# Editing a minibinder along the strand edge of a TOBE domain-containing protein

A lone phenylalanine supplied the only aromatic ring in the binding site, beside a short helix and the exposed edge of a β-sheet. The site belonged to a TOBE domain-containing protein from Betaproteobacteria, and the sequence used may represent just one of its domains.

Target sequence: MLVTHDQEEALAMADRVAMLKDGRLLQIATPREIYEQPASRAVAEFVGLSTILPAKVAGLNKLDLGFAQLAAPTGMRAPGTALHVLVRPEHIAADPAPGAPNRIAGRCGAQRYLGSLTRYDFEVPGAPKPFLAESARPATEAIAIAPEHLRLLDH

Starting minibinder, 63 residues: GLPFEIDMRAKDNSKSPVARLRRKGSYSELRFTDGFIITVNGYRPEDREIIQEIVDERVRERQ

The predicted pose of the binder on its target:
């Protein structure tokens, strides 16, 4: 079964979008801002593909996801703050060099060949769900996510 | 279609782009000719008032 993100067409066609769900206004912004800086998990899930995982701030610029600790810009958030982290498939690097920041070992699961790239699940022991990734070739051993590509969602 | 139409007319009787919420797969969309789009997922009665406020504010900003 293909899971689609229904509001992609609105983002492609609009200069500015207001997004409502279940009687609430979620965000009013440009398509770029909505995609790159969604105001909440609900927005992030409706626009484009993503992996969203629970996390806690472990210290300055450090997140604890349970199965991994990752570097990410935490800003003024205090240690112990519970939140979610968002990563988009295009920001996941396949089989990075051994010293790459935020390197996560695992294995490739389900794949979908899309032509210029392949979309795949990257399965990580202990993670509540696989990372959804896209690259010319699927990762075989590890992925990496640059810290600046980890978006923190306080809601 | 959707269970209602939004009143697009400005309070000063000027005409804004007339639009109707339309189903687009799992969401509904109100599209304006100036490139603004309102999307609604999981319609609730409260959405009508929220949408009307957004429309009214945009009409005032275009005066």

Every structure and binding effect described here was inferred by computation, not observed in an experiment.

In the starting model, the binder's fourth strand lay along the target's sheet, with binder Ile37, Thr39 and Asn41 making backbone hydrogen bonds to the stretch from target Arg16 to Asp22. On one side, binder Ser26 and Tyr27 met the target helix around Asp6. On the other, binder Asp47, Ile50 and Ile51 gathered around target Leu20. Each step applied an edit to the best design so far, called the incumbent.

## Step 1: Thr39→Val

Computed binding went down when binder Thr39 became valine. From the fourth strand, threonine had packed against and hydrogen-bonded to target Gln7, while its backbone paired with target Ala18 and Leu20. Valine has nearly the same shape but no hydroxyl, so it may have surrendered a polar contact without offering anything in return. The variant could not be placed reliably, which left that explanation tentative.

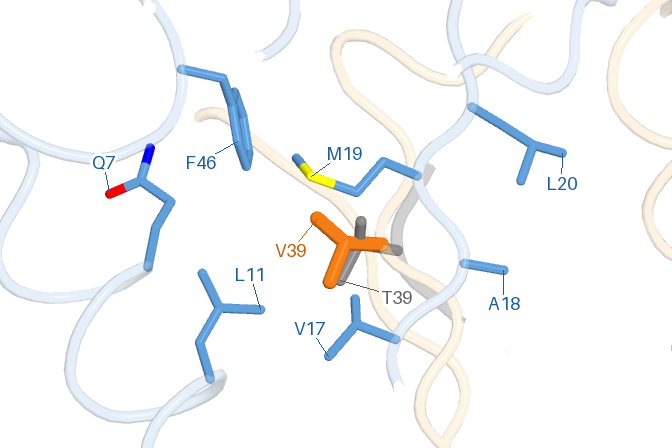
Thr39→Val near target Gln7, Ala18 and Leu20, with the old side chain in gray, the new one in orange and target residues in blue. Throughout, dashed lines are the polar contacts of just the one model drawn; the text goes by what most predictions agree on, which may be fewer bonds.

## Step 2: Ser14→Pro

Proline in place of binder Ser14 left computed binding about the same. Neither residue kept a steady hold on the target from this loop. Elsewhere, binder Val40 picked up contact with target Leu20, to no evident benefit, and the edit was not kept.

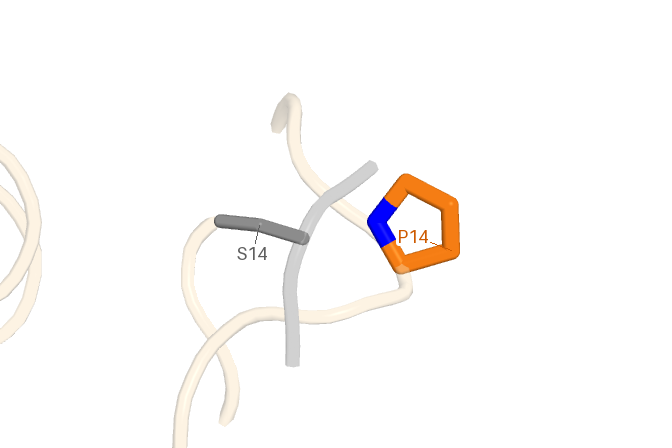
Ser14→Pro, with the old binder laid onto the new pose and no target residue near enough to draw.

## Step 3: Asp34→Glu

Lengthening binder Asp34 to glutamate brought a large predicted loss. The aspartate, in a loop leading into the fourth strand, had only grazed target Asp15, and the variant had no dependable bound arrangement. So faint a contact did not explain so large an effect.

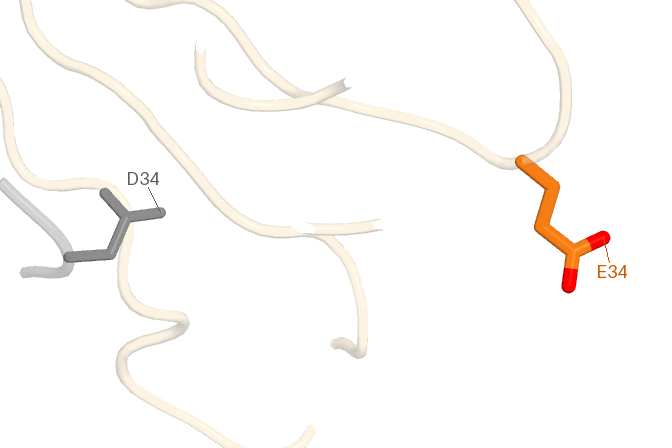
Asp34→Glu, with the variant laid onto the earlier design's pose and no target residue within drawing range.

## Step 4: Asp47→Glu

With glutamate replacing binder Asp47, computed binding fell sharply. This loop aspartate had rested against target Leu20 and hydrogen-bonded to the backbone of target Gly23, whereas the variant's position was uncertain. The charge was unchanged, which suggested that reach mattered: an extra methylene can carry a side chain past a backbone partner that has little freedom to follow.

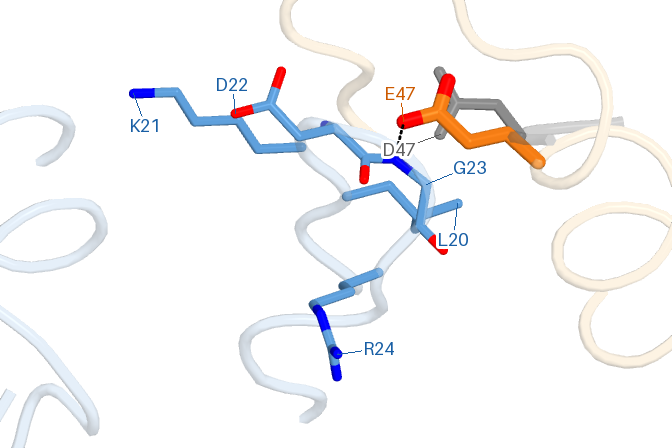
Asp47→Glu beside the target segment from Leu20 to Arg24.

## Step 5: Ser26→Tyr

A large predicted loss followed the change of binder Ser26 to tyrosine. Serine had hydrogen-bonded from its loop to target Asp6, and no trustworthy complex emerged for the variant. Tyrosine also carries a hydroxyl, but at the far end of a rigid ring that may have been too bulky for this close approach to the target helix.

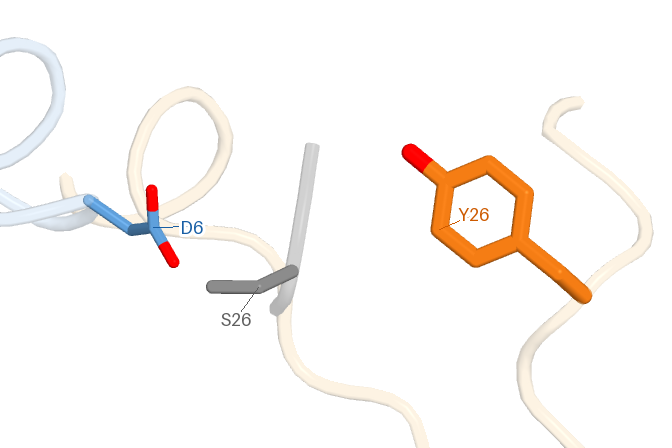
Ser26→Tyr near target Asp6, with the variant laid onto the earlier design's pose.

## Step 6: Thr39→Leu

Exchanging binder Thr39 for leucine made little difference to computed binding. The backbone pairing with target Ala18 and Leu20 survived, while the side chain left target Gln7 for the hydrophobic Leu11, Val17 and Phe46. Binder Tyr27, Val40 and Ile50 gained packing against target Phe46, Leu20 and Gly23, respectively. However, hydrogen bonds disappeared between binder Ser26 and target Asp6, and between the backbones of binder Asn41 and Gly42 and target Asp22.

New packing plausibly offset the lost polar contacts, a trade that the shorter valine may have been unable to make. The starting design remained the incumbent.

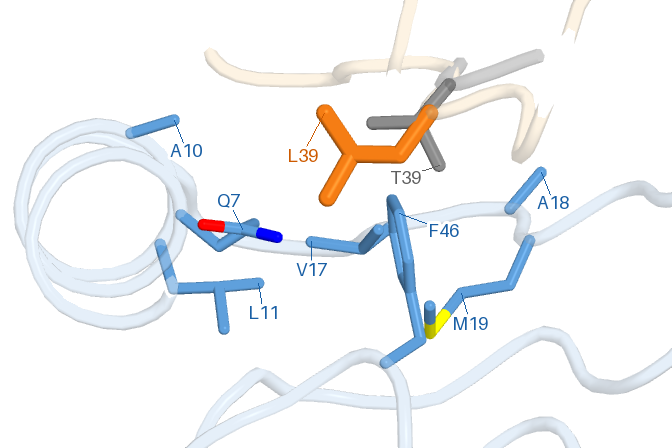
Thr39→Leu among target Gln7, Leu11, Val17 and Phe46.

## Step 7: Glu46→Gln

Computed binding held steady when binder Glu46 became glutamine. The loop glutamate had merely brushed target Gly23. Glutamine settled against it, while binder Ile50 lost contact with target Arg24. The negative charge therefore seemed unimportant here, and the edit was not carried forward.

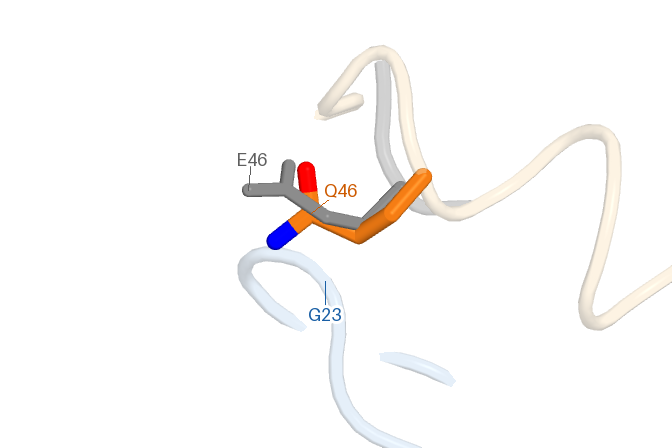
Glu46→Gln next to target Gly23.

## Step 8: Ile50→Val

Shortening binder Ile50 to valine produced a predicted loss. From the binder's helix, isoleucine had leaned on target Leu20 and Arg24. The variant could not be positioned with confidence, but a side chain one carbon smaller probably bridged the gap to the target less well.

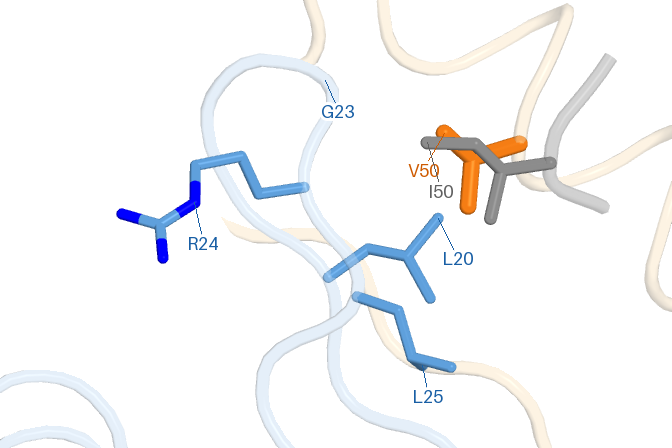
Ile50→Val facing target Leu20, Gly23, Arg24 and Leu25.

## Step 9: Ile50→Tyr

Changing binder Ile50 to tyrosine produced a large predicted gain, and this variant became the incumbent. Tyrosine kept the contact with target Leu20, exchanged Arg24 for Gly23, and hydrogen-bonded to the Gly23 backbone. Glycine leaves its backbone accessible, which may have suited a ring tipped with a hydroxyl.

The whole pose also shifted. Binder Ser26 gained a backbone hydrogen bond to target Asp6, and binder Tyr27 left target Gln7 to pack against and hydrogen-bond with Glu9. Binder Gly35 lost its backbone pairing with target Asp15, and binder Ile37 came away from target Ala10. In the new arrangement, binder Asn41 paired with target Ala18 and Leu20, as Thr39 once had, meaning that the strand had slid by two residues. The gain may have reflected this rearrangement as well as tyrosine's own contacts.

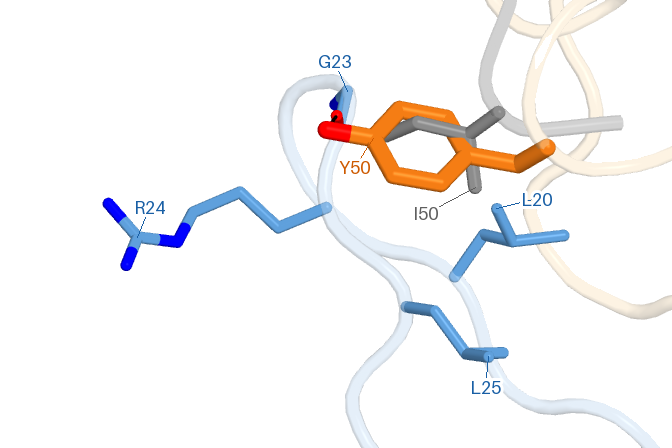
Ile50→Tyr facing target Leu20, Gly23, Arg24 and Leu25.

## Step 10: Ile38→Ala

Computed binding dropped steeply when binder Ile38 was trimmed to alanine. In the incumbent, this fourth-strand residue lay against target Arg16 and Ile28, while the variant found no convincing placement. A methyl group probably could not cover the same surface. Alanine also favors β-strands less than isoleucine does, so the pairing strand itself may have suffered.

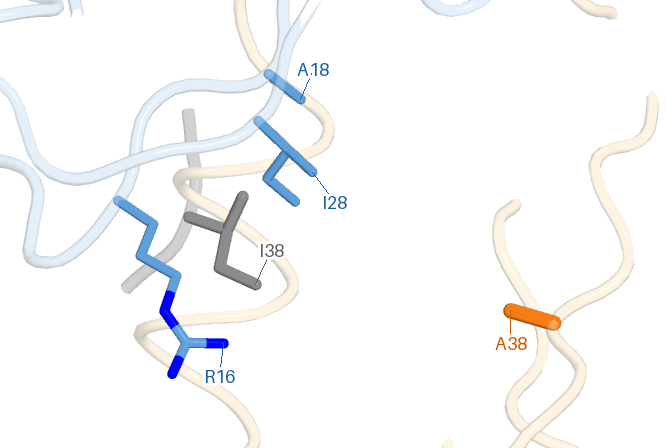
Ile38→Ala near target Arg16, Ala18 and Ile28, with the variant laid onto the earlier design's pose.

## Step 11: Tyr50→Trp

Tryptophan in place of binder Tyr50 caused a large predicted loss. Tyrosine had fitted against target Leu20 and Gly23 and bonded to the latter's backbone, and no reliable model showed tryptophan doing likewise. Its ring system is broader and its hydrogen-bond donor points elsewhere. Taken with isoleucine and valine, it suggested that this position rewarded a particular reach and shape more than sheer bulk.

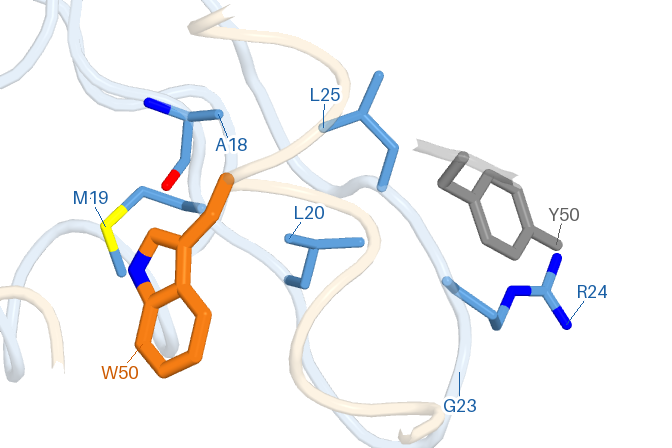
Tyr50→Trp near target Leu20, Gly23 and Leu25, with the variant laid onto the earlier design's pose.

## Step 12: Asn41→Phe

Computed binding went up when binder Asn41 became phenylalanine. Asparagine had touched target Met19 and Phe46 from the fourth strand and used its side chain to hydrogen-bond to the backbone of target Ala18. Phenylalanine gave up that bond but preserved the backbone pairing with Ala18 and Leu20, and its ring reached target Gln7, Ala10 and Val17 as well as Met19 and Phe46.

Filling this largely nonpolar space between the target's helices and sheet apparently outweighed the lost bond. The new incumbent carried both Phe41 and Tyr50.

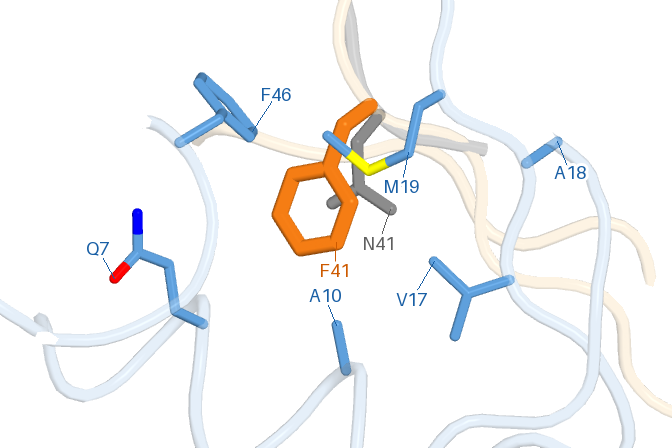
Asn41→Phe among target Gln7, Ala10, Val17, Met19 and Phe46.

## Step 13: Thr39→Val

On this incumbent, valine at binder position 39 left computed binding essentially unchanged. It retained threonine's packing against target Ala10, Met13 and Ala14 and its backbone pairing with Arg16 and Ala18, but lacked the hydrogen bond to the Ala10 backbone. Binder Ser26 also stopped packing against target Asp6, and binder Tyr27 let go of target Glu9.

The same edit had given a predicted loss in step 1, when the residue faced target Gln7. The strand's slide had since changed its neighbors, which probably explained the different response. Threonine stayed.

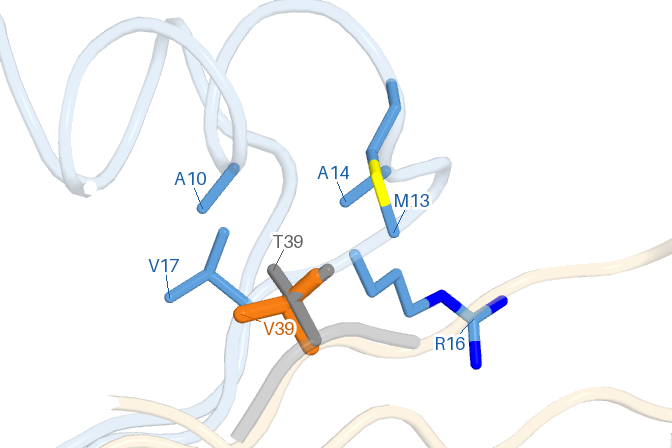
Thr39→Val beside target Ala10, Met13 and Ala14.

## Step 14: Val40→Ile

Neither a predicted gain nor a loss came from enlarging binder Val40 to isoleucine. Both side chains sat against target Ala18 and Leu20 from the fourth strand. The added carbon found no new partner, and the incumbent kept valine.

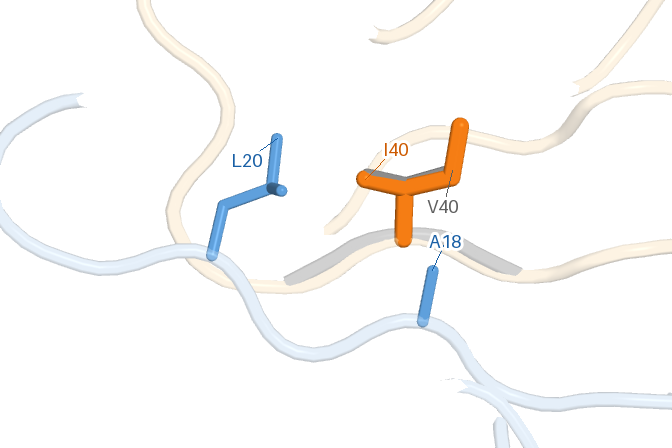
Val40→Ile beside target Ala18 and Leu20.

## Step 15: Phe36→Lys

Replacing binder Phe36 with lysine sent computed binding down. Near the start of the fourth strand, the ring had covered target Asp15 and Arg16. Lysine stayed against Asp15 and formed a salt bridge with it, but lost Arg16. Farther away, binder Ser26 lost its packing and backbone hydrogen bond with target Asp6, and binder Tyr27 parted from target Met13.

Salt bridges at a protein's surface compete with water, and this one apparently did not repay the contacts given up. The edit was discarded.

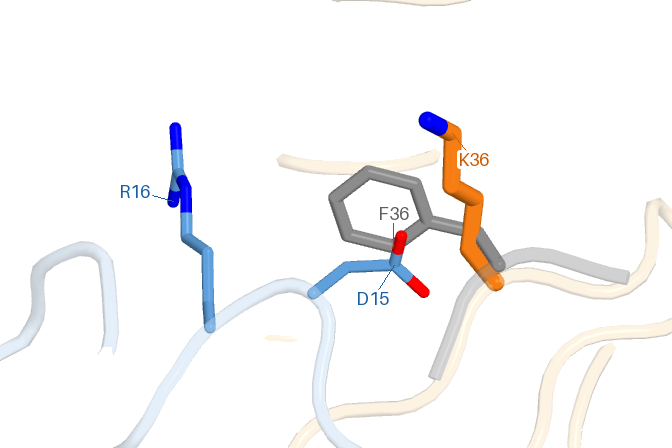
Phe36→Lys next to target Asp15 and Arg16.

## Step 16: Arg44→His

Computed binding stayed level with histidine in place of binder Arg44. Arginine had reached from its loop to rest on target Asp22, whereas histidine made no lasting contact. That peripheral interaction appeared dispensable, and the incumbent stood.

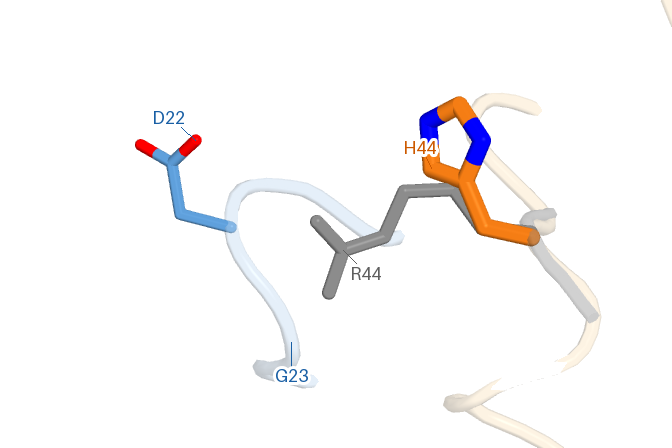
Arg44→His near target Asp22 and Gly23.

## Step 17: Thr39→Ser

Reducing binder Thr39 to serine had no appreciable effect on computed binding. Serine kept the packing and hydrogen bond with target Ala10 and the backbone pairing with Arg16 and Ala18, but no longer touched Met13 or Ala14. Binder Tyr27 also lost its hydrogen bond to target Glu9 and its contact with Met13. Together with step 13, this suggested that either threonine's methyl or its hydroxyl could be spared in this pose. The edit was not retained.

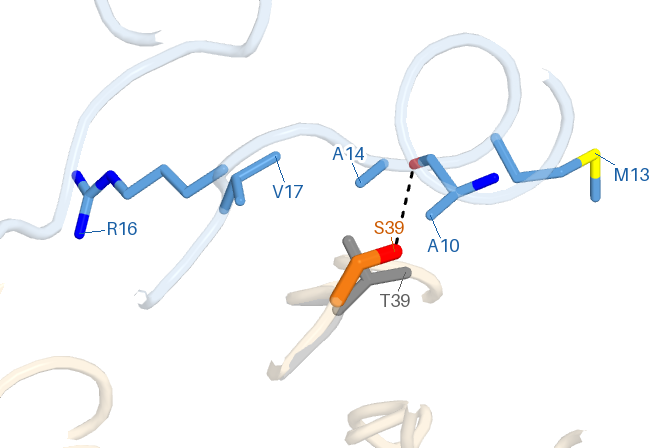
Thr39→Ser beside target Ala10, Met13 and Ala14.

## The final design: Asn41→Phe/Ile50→Tyr

The best design overall was the incumbent from step 12, carrying Asn41→Phe/Ile50→Tyr. It showed a large predicted gain over the start, and its interface was modelled with confidence.

Final sequence: GLPFEIDMRAKDNSKSPVARLRRKGSYSELRFTDGFIITVFGYRPEDREYIQEIVDERVRERQ

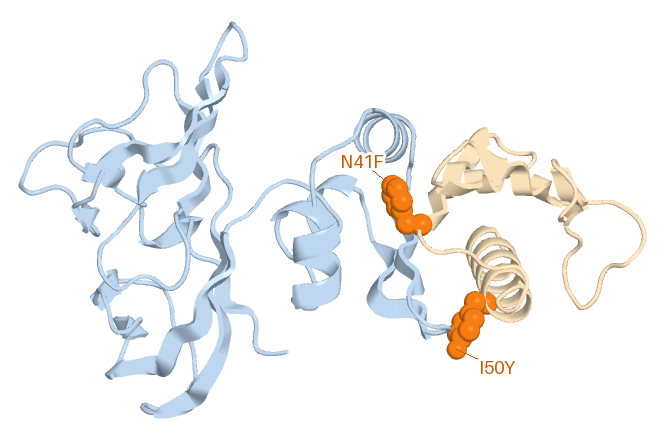
The whole final complex, with the target in pale blue, the binder in pale orange and the Asn41→Phe/Ile50→Tyr side chains as orange spheres.

## What this target wanted from a binder

The predictions favored a binder strand that extended the target's sheet, with binder positions 37, 39 and 41 pairing along target Asp15 to Leu20, and an aromatic anchor on each side. At binder position 41, they preferred phenylalanine reaching toward target Val17, Met19 and Phe46. At position 50, they preferred tyrosine, which in the final model lay against target Leu20, Gly23 and Leu25 and hydrogen-bonded to the Gly23 backbone.

They also favored keeping substantial hydrophobic side chains at binder positions 36 and 38, over target Asp15, Arg16 and Ile28. In the final pose, binder position 39 accepted threonine, valine or serine, position 40 valine or isoleucine, and position 44 arginine or histidine.

The binder edits predicted to be worth avoiding were lysine at 36, alanine at 38, and valine or tryptophan at 50. In the starting pose, the only one in which they were edited, the short polar loop residues Ser26, Asp34 and Asp47 were strongly preferred to the larger replacements tried, even when the hydroxyl or charge was preserved.